# Mutating a minibinder against a Dabb family protein

A proline on a target helix offered its nonpolar ring at the middle of this binding site, with small and branched side chains nearby and charged ones to either side. The target was a Dabb family protein from the Terrabacteria group, and its partner was a helical minibinder of 76 residues.

Target sequence: MVRHVALFRWKDGTTAADVSRVEEGLRPLPSQIPCIRAYRFGRDLGIQEGNADFAVVADFEDEDGLRTYAEHPIHVAVVSERIRPLVRSREAIQYVIEDSD

Starting binder: SEEEERERFERVADAIAELVQFVRKERRGEADEESRRIAERYLRIFREAVAQASPEDRRRYLNIARQSIRAAREQQ

This is the structural model for those sequences.
Amino acid sequence: MVRHVALFRWKDGTTAADVSRVEEGLRPLPSQIPCIRAYRFGRDLGIQEGNADFAVVADFEDEDGLRTYAEHPIHVAVVSERIRPLVRSREAIQYVIEDSD
Amino acid sequence: SEEEERERFERVADAIAELVQFVRKERRGEADEESRRIAERYLRIFREAVAQASPEDRRRYLNIARQSIRAAREQQ
């Protein structure tokens, strides 16, 4: 399987309500985009200085599933409308993991 | 209404997803006459939904379509 991880740092002035709208947009994606095998996201706990503010972790059977997700209009809508306006910086990685079943 | 807007967006999203799949087929050299006819059908569905939408929703749908298709073309 392929794991995609995205880490976001928010712009100054980003509110808790802004982040809630991001979470509300992301929550239904696994049911709307069938190629998503596992989907988790959340806010940084604030335990350690220098951390990013938010993470998205998505698992796919292969690279084709990841590309389908990246290009999917529902995912594009959430990113363009709710995430991108808040983003100061983004870092991402994809790597191979073992199948969980 | 909110329900009507949601349903229209879902039709738009489905149509864009199918057009994106066609773009991917084209880039891989896998597009044929049947896939082109299917893409043309979804393009008509997209255009009809856009024509029924408010000006604000029309801009939204077009923006989403442009970004999804650009992403498909730039995937290498």

All structures came from computer models, and every effect on binding was predicted from them, not measured.

At the start, Ala13, Ile16 and Ala17 on the binder's first helix and Ile64 on its third surrounded that proline, Pro73. Binder Arg24, Arg28 and Arg60 formed salt bridges with acidic target residues. Each variant was built on the best design so far, called the incumbent, and compared with it. All mutations were in the binder.

## Mutations to Gln14 and Leu16

Glutamine in place of Asp14 and leucine in place of Ile16 were evaluated together, and the prediction was favorable. On the first helix, Asp14 had lacked a steady partner, whereas Gln14 hydrogen-bonded to the backbone of target Gln32, as an amide is well equipped to do. Leu16 still rested against target Pro73. Nearby, binder Glu10 gained a hydrogen bond to target Gln32 and binder Phe9 reached target Ala77. Both mutations were carried forward, their separate shares unknown.

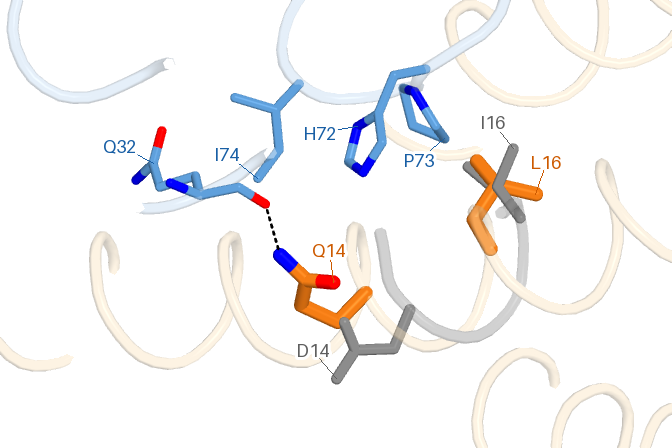
Glutamine in place of Asp14 and leucine in place of Ile16, with old side chains gray, new ones orange and target Gln32, His72, Pro73 and Ile74 blue. These views use one predicted model apiece and draw its polar contacts as dashes; a bond that most other predictions lack is treated as absent in the text.

## Mutations to Phe60 and Lys71

With phenylalanine in place of Arg60 and lysine in place of Ala71, predicted affinity fell sharply. These third-helix positions had touched target Glu81 and Glu71, respectively, but the variant could not be placed reliably. Phenylalanine cannot preserve a salt bridge to target Glu81, which was one plausible cause. The incumbent stayed.

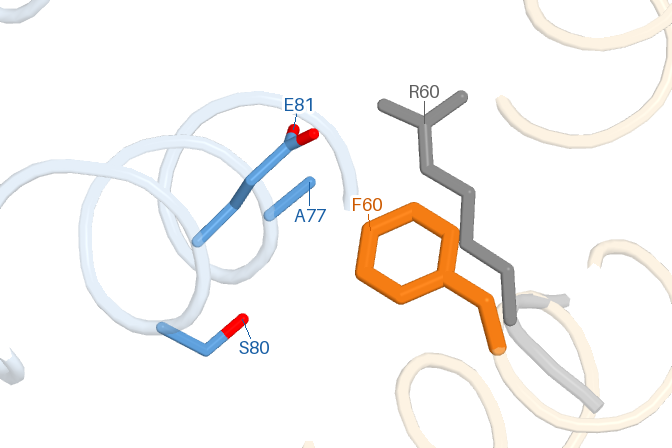
Phenylalanine in place of Arg60, near target Ala77, Ser80 and Glu81.

## Mutations to Tyr9 and Gly13

Set against the incumbent, the variant with tyrosine in place of Phe9 and glycine in place of Ala13 was predicted to bind far more weakly. The original residues had lain against target Ala77 and Ile74, respectively, and the variant gave no trustworthy complex. Glycine may have loosened the first helix, or tyrosine's hydroxyl may have suited the nonpolar contact poorly.

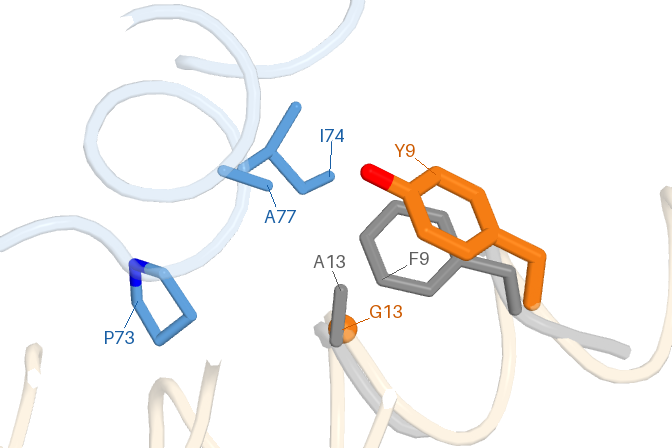
Glycine in place of Ala13 and tyrosine in place of Phe9, near target Pro73, Ile74 and Ala77.

## Mutation to Leu13

Leucine in place of Ala13 registered as a computed regression. Alanine had touched target Ile74, and leucine reached target Pro73 too. However, binder Phe9 left target Ala77, and binder Glu10 and Gln14 lost their hydrogen bonds to target Gln32. In this background, the extra bulk apparently cost its neighbors more than it contributed.

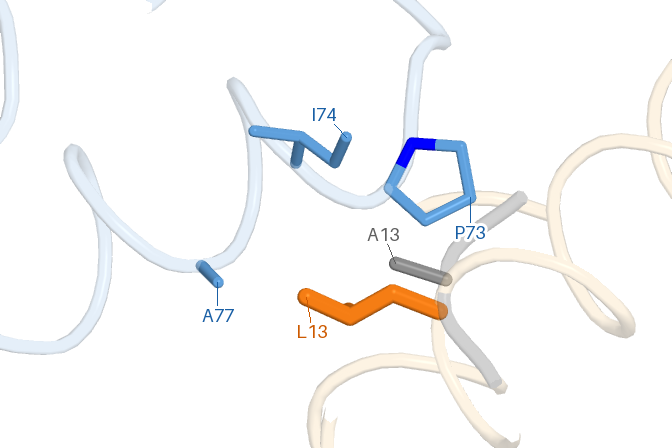
Leucine in place of Ala13, near target Pro73, Ile74 and Ala77.

## Mutations to Arg10, Leu13 and Lys21

Arginine in place of Glu10, leucine in place of Ala13 and lysine in place of Gln21 seemed unfavorable to modelled binding. Leucine again spanned target Pro73 and Ile74, but positions 10 and 21 gave up hydrogen bonds to target Gln32 and Thr68, respectively. Neither new positive charge found a lasting partner, and the incumbent remained.

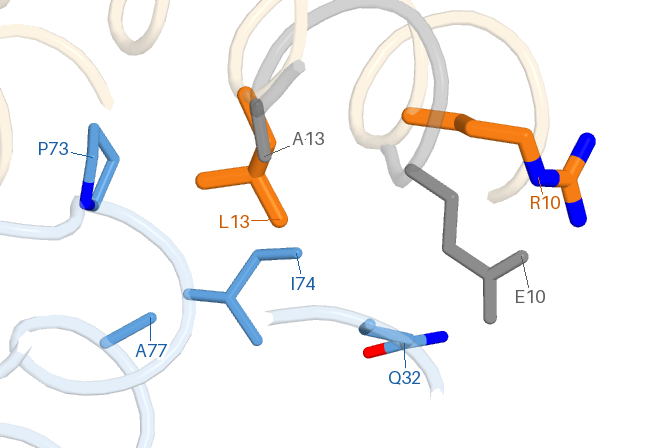
Leucine in place of Ala13 and arginine in place of Glu10, near target Gln32, Pro73, Ile74 and Ala77.

## Mutations to Tyr17 and Trp72

Tyrosine in place of Ala17 and tryptophan in place of Ala72 were assessed, and the prediction was strongly unfavorable. Tyr17 kept alanine's contacts with target His72 and Pro73, while Trp72 retained target Glu71 and added target Arg67. The hydrogen bonds to target Gln32 disappeared, suggesting that the large rings shifted how the binder sat.

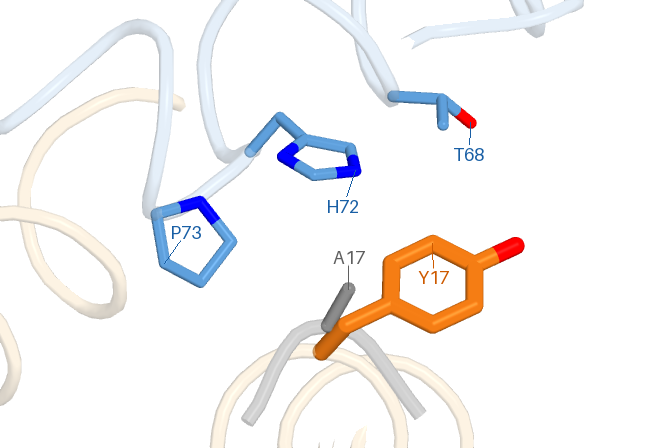
Tyrosine in place of Ala17, near target Thr68, His72 and Pro73.

## Mutations to Ala12, Leu13 and Glu67

With alanine in place of Val12, leucine in place of Ala13 and glutamate in place of Gln67, predicted affinity rose. On the third helix, Glu67 kept glutamine's contact with target Val76 and added a salt bridge to target Arg84. Leu13 covered target Pro73 and Ile74, this time with the hydrogen bonds to target Gln32 intact. Position 12 had no regular target contact before or after.

Because leucine alone had fared worse, its companions evidently mattered, perhaps through the new charge pair or through room freed by Ala12. All three entered the incumbent.

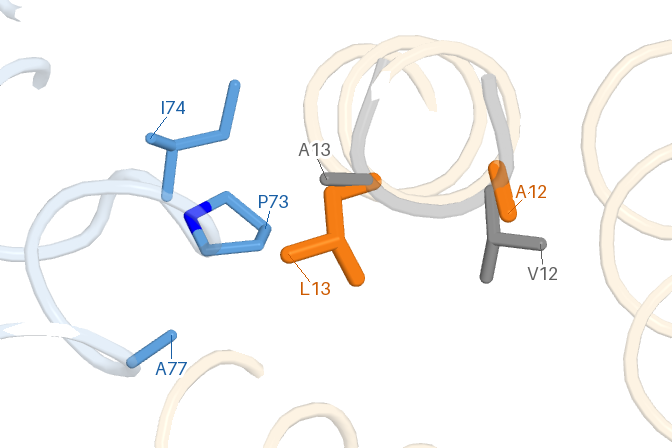
Leucine in place of Ala13 and alanine in place of Val12, with target Pro73, Ile74 and Ala77.

## Mutation to Ser10

Compared with the new incumbent, serine in place of Glu10 gave weaker predicted binding. Glutamate had both leaned on and hydrogen-bonded to target Gln32, while serine only grazed target Gln32 and Ile74. Although polar, it was probably too short to bridge the gap.

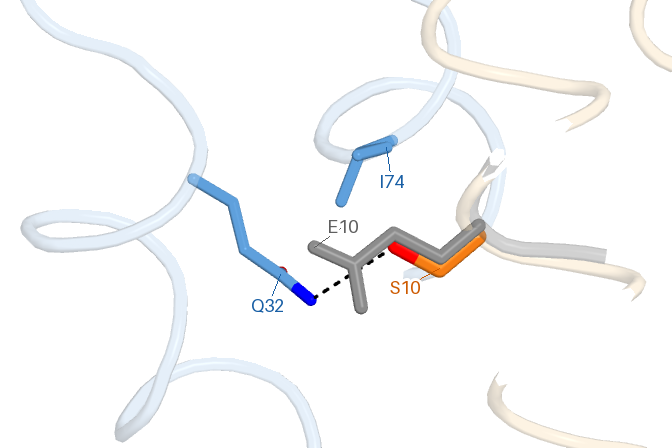
Serine in place of Glu10, near target Gln32 and Ile74.

## Mutations to Ile13, Gln24 and Lys71

Isoleucine in place of Leu13, glutamine in place of Arg24 and lysine in place of Ala71 amounted to a predicted step backward. Ile13 kept leucine's partners, but neighboring Gln14 lost target Gln32 and Ile74. Arg24 had hydrogen-bonded to target Thr68 and paired charges with target Glu71, whereas neutral Gln24 touched and hydrogen-bonded to the glutamate only. Added packing by Lys71 against target Glu71 and Val76 apparently did not compensate.

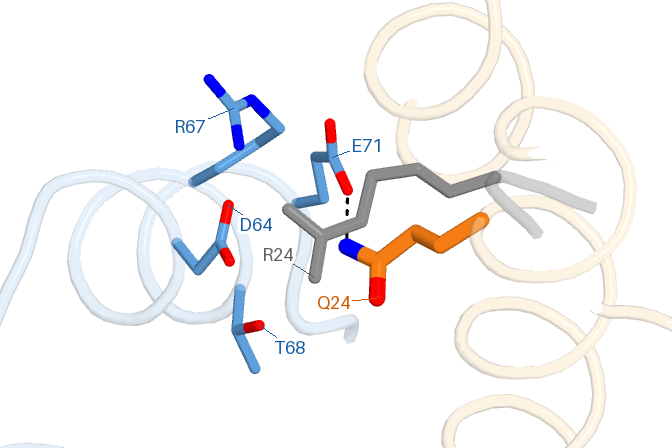
Glutamine in place of Arg24, near target Asp64, Arg67, Thr68 and Glu71.

## Mutations to His10, Ser14 and Pro68

Histidine in place of Glu10, serine in place of Gln14 and proline in place of Ser68 appeared highly unfavorable to computed binding. His10 and Ser14 merely brushed the target, forfeiting the hydrogen bonds to its Gln32. Pro68 touched target Glu71 as well as serine's partner, target Pro73, but proline lacks a backbone amide hydrogen and may have strained the third helix.

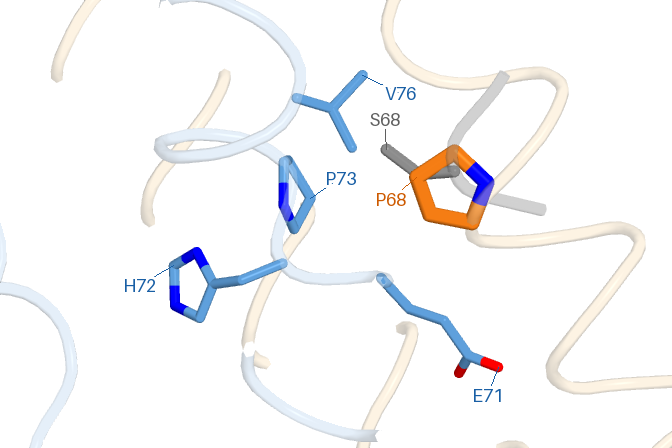
Proline in place of Ser68, near target Glu71, His72, Pro73 and Val76.

## Mutations to Ala13 and Ala56

Alanine in place of both Leu13 and Glu56 was evaluated, and the computed call was unfavorable. Position 13 kept target Ile74 but lost target Pro73, and binder Glu10 and Gln14 also lost packing. Position 56 had no steady partner in either form. This suggested that leucine was useful in this background, although an indirect effect of Ala56 remained possible.

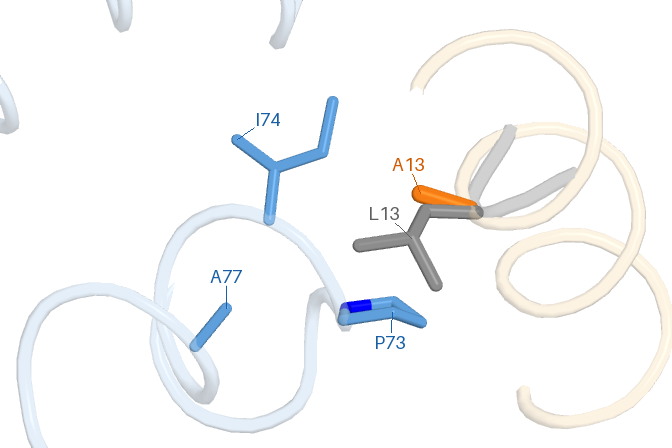
Alanine in place of Leu13, near target Pro73, Ile74 and Ala77.

## Mutations to Met24, Met64 and Thr68

With methionine in place of both Arg24 and Ile64, and threonine in place of Ser68, predicted affinity dropped steeply. Arg24 had made polar bonds to target Thr68 and Glu71, while binder Ile64 and Ser68 had both met target Pro73. No dependable arrangement emerged, so lost charge and disturbed packing could not be told apart as causes.

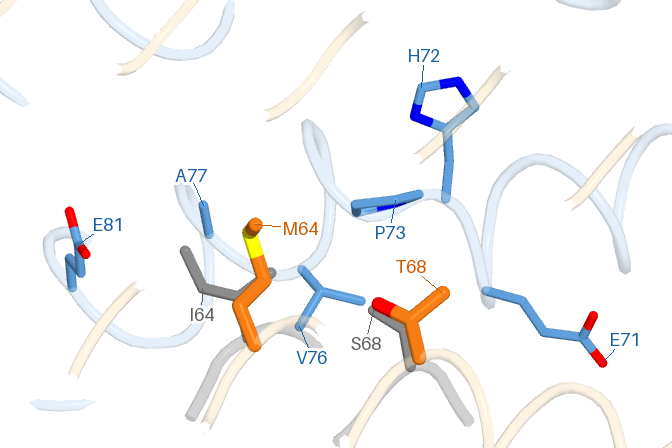
Methionine in place of Ile64 and threonine in place of Ser68, near target Glu71, Pro73, Val76 and Ala77.

## Mutations to Met16, Leu20 and Glu60

Against the incumbent, methionine in place of Leu16, leucine in place of Val20 and glutamate in place of Arg60 gave much weaker predicted binding. Met16 and Leu20 stayed on target Pro73, though position 20 lost target Glu71. The likeliest problem was Glu60, which replaced a salt bridge to target Glu81 with negative charges side by side.

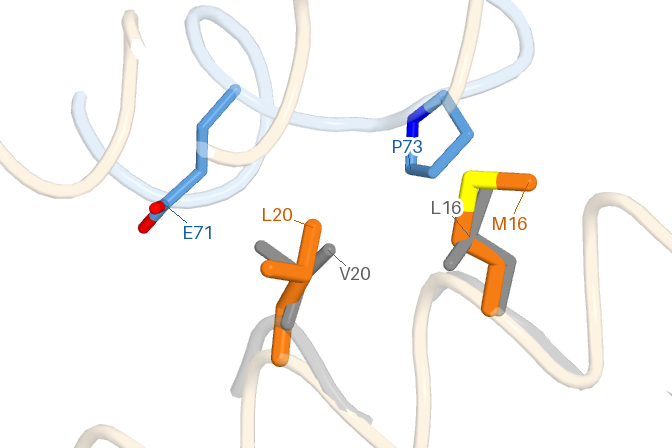
Leucine in place of Val20 and methionine in place of Leu16, near target Glu71 and Pro73.

## Mutation to Val19

Valine in place of Leu19 registered as a predicted improvement and joined the incumbent. Neither side chain at this first-helix position touched the target consistently, so the contacts did not explain the gain. The smaller residue may have adjusted packing within the binder.

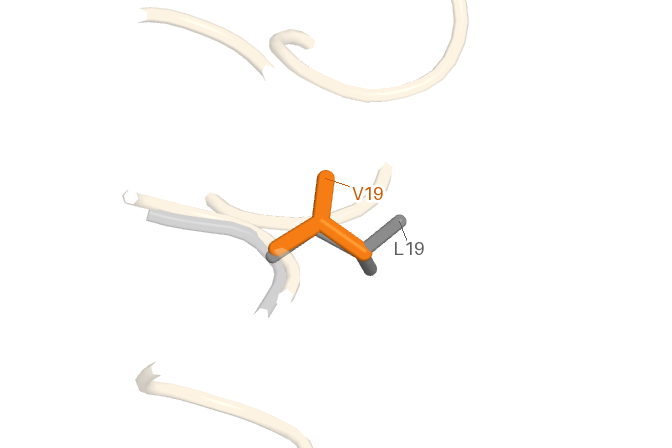
Valine in place of Leu19, with no target residue close enough to draw.

## Mutations to Val16, Ala24 and Ile67

Valine in place of Leu16, alanine in place of Arg24 and isoleucine in place of Glu67 seemed detrimental to modelled binding. Val16 and Ile67 preserved packing against target Pro73 and Val76, respectively. The probable cost was polar: Ala24 surrendered salt bridges to target Asp64 and Glu71 and a hydrogen bond to target Thr68, while Ile67 could not pair with target Arg84.

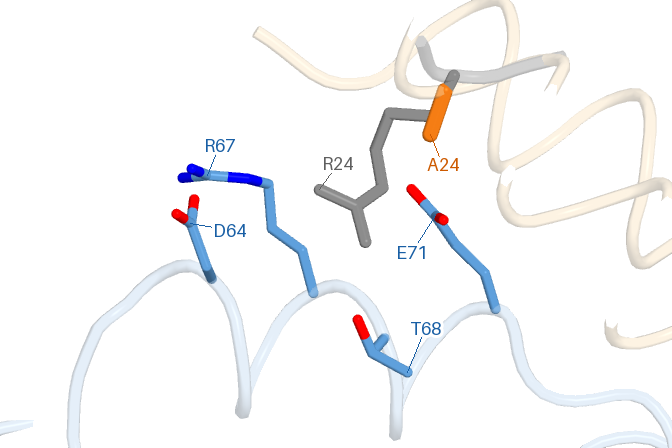
Alanine in place of Arg24, near target Asp64, Arg67, Thr68 and Glu71.

## Mutation to Gly75

Glycine in place of Gln75 was assessed, and the prediction was roughly neutral. This loop glutamine had only skimmed target Arg67, and glycine made no lasting contact, so there was presumably little to lose. The incumbent kept Gln75.

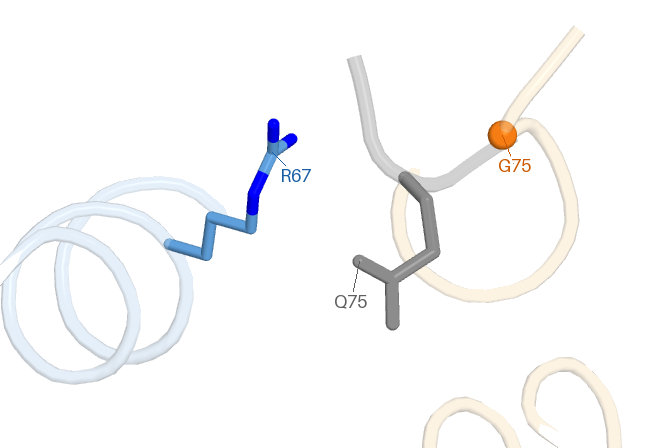
Glycine in place of Gln75, near target Arg67.

## Mutations to Ile68, Ile72 and Glu75

With isoleucine in place of both Ser68 and Ala72, and glutamate in place of Gln75, predicted affinity went down. Ile68 added target Val76, and Ile72 settled more fully against target Glu71. Glu75 formed a salt bridge to target Arg67 but also approached the negative target Glu71. Meanwhile, binder Val20 and Arg24 lost packing against that glutamate, and binder Ile64 left target Pro73. The new contacts may have displaced better ones.

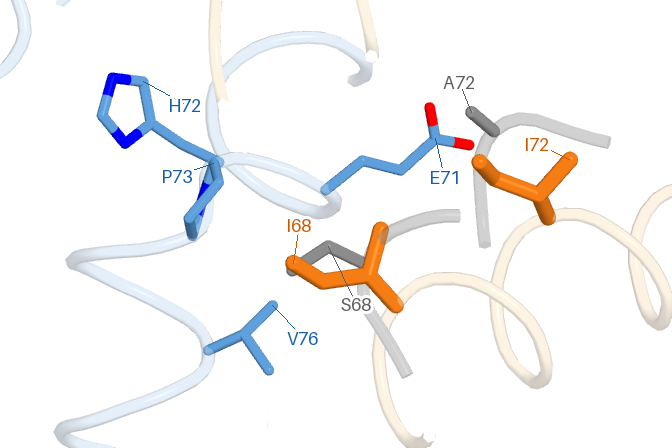
Isoleucine in place of Ser68 and Ala72, near target Glu71, His72, Pro73 and Val76.

## Mutations to Asn28 and Met64

Relative to the incumbent, asparagine in place of Arg28 and methionine in place of Ile64 gave far weaker predicted binding. Arg28 had paired with target Asp64, despite lying near target Arg67, and Ile64 had fitted against target Pro73 and Ala77. The variant's placement was too uncertain to interpret. Both variants containing Met64 ended this way, casting suspicion on it, though it was never tried alone.

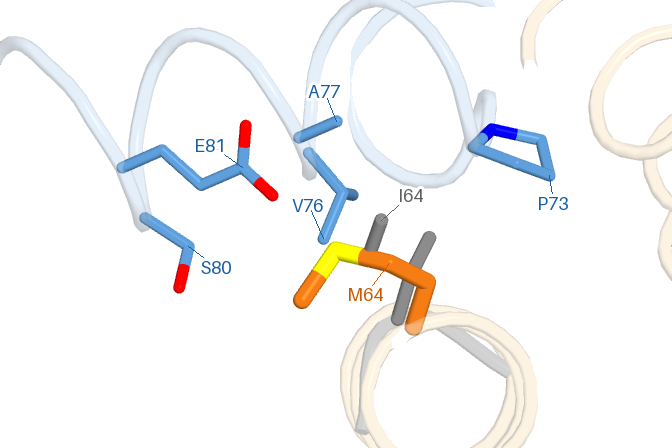
Methionine in place of Ile64, near target Pro73, Val76, Ala77, Ser80 and Glu81.

## The resulting binder

The best design was the incumbent established by valine in place of Leu19, which also carried Ala12, Leu13, Gln14, Leu16 and Glu67. It was predicted to bind far better than the start, with a confidently modelled interface.

Final binder: SEEEERERFERALQALAEVVQFVRKERRGEADEESRRIAERYLRIFREAVAQASPEDRRRYLNIARESIRAAREQQ

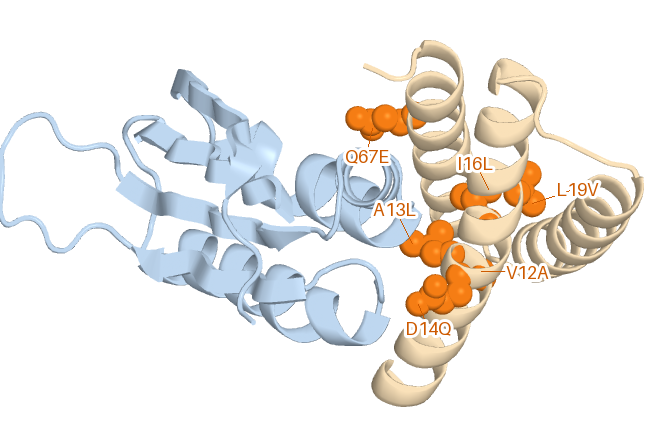
The final complex, with the target pale blue, the binder pale orange and side chains that differ from the start as orange spheres.

## What this target wanted

The predictions favored a nonpolar center of moderate bulk around target Pro73, Ile74 and Ala77, supplied by binder Phe9, Leu13, Leu16 and Ile64, with small residues at binder positions 17, 68 and 72. Leu13 was favored only in the company of Ala12 and Glu67, and Val19 helped without a steady target contact.

Around that center, they favored long polar side chains: binder Glu10 and Gln14 for target Gln32, binder Arg24 for target Asp64, Thr68 and Glu71, binder Arg28 for target Asp64, binder Arg60 for target Glu81, and binder Glu67 for target Arg84.

Mostly on the evidence of combined mutations, the predictions argued against shortening those side chains, removing or reversing their charges, placing glycine or proline within the contacting helices, and using large rings at binder positions 17 and 72 or methionine at 64. Extra packing tended to disappoint when it came at the expense of established hydrogen bonds and salt bridges.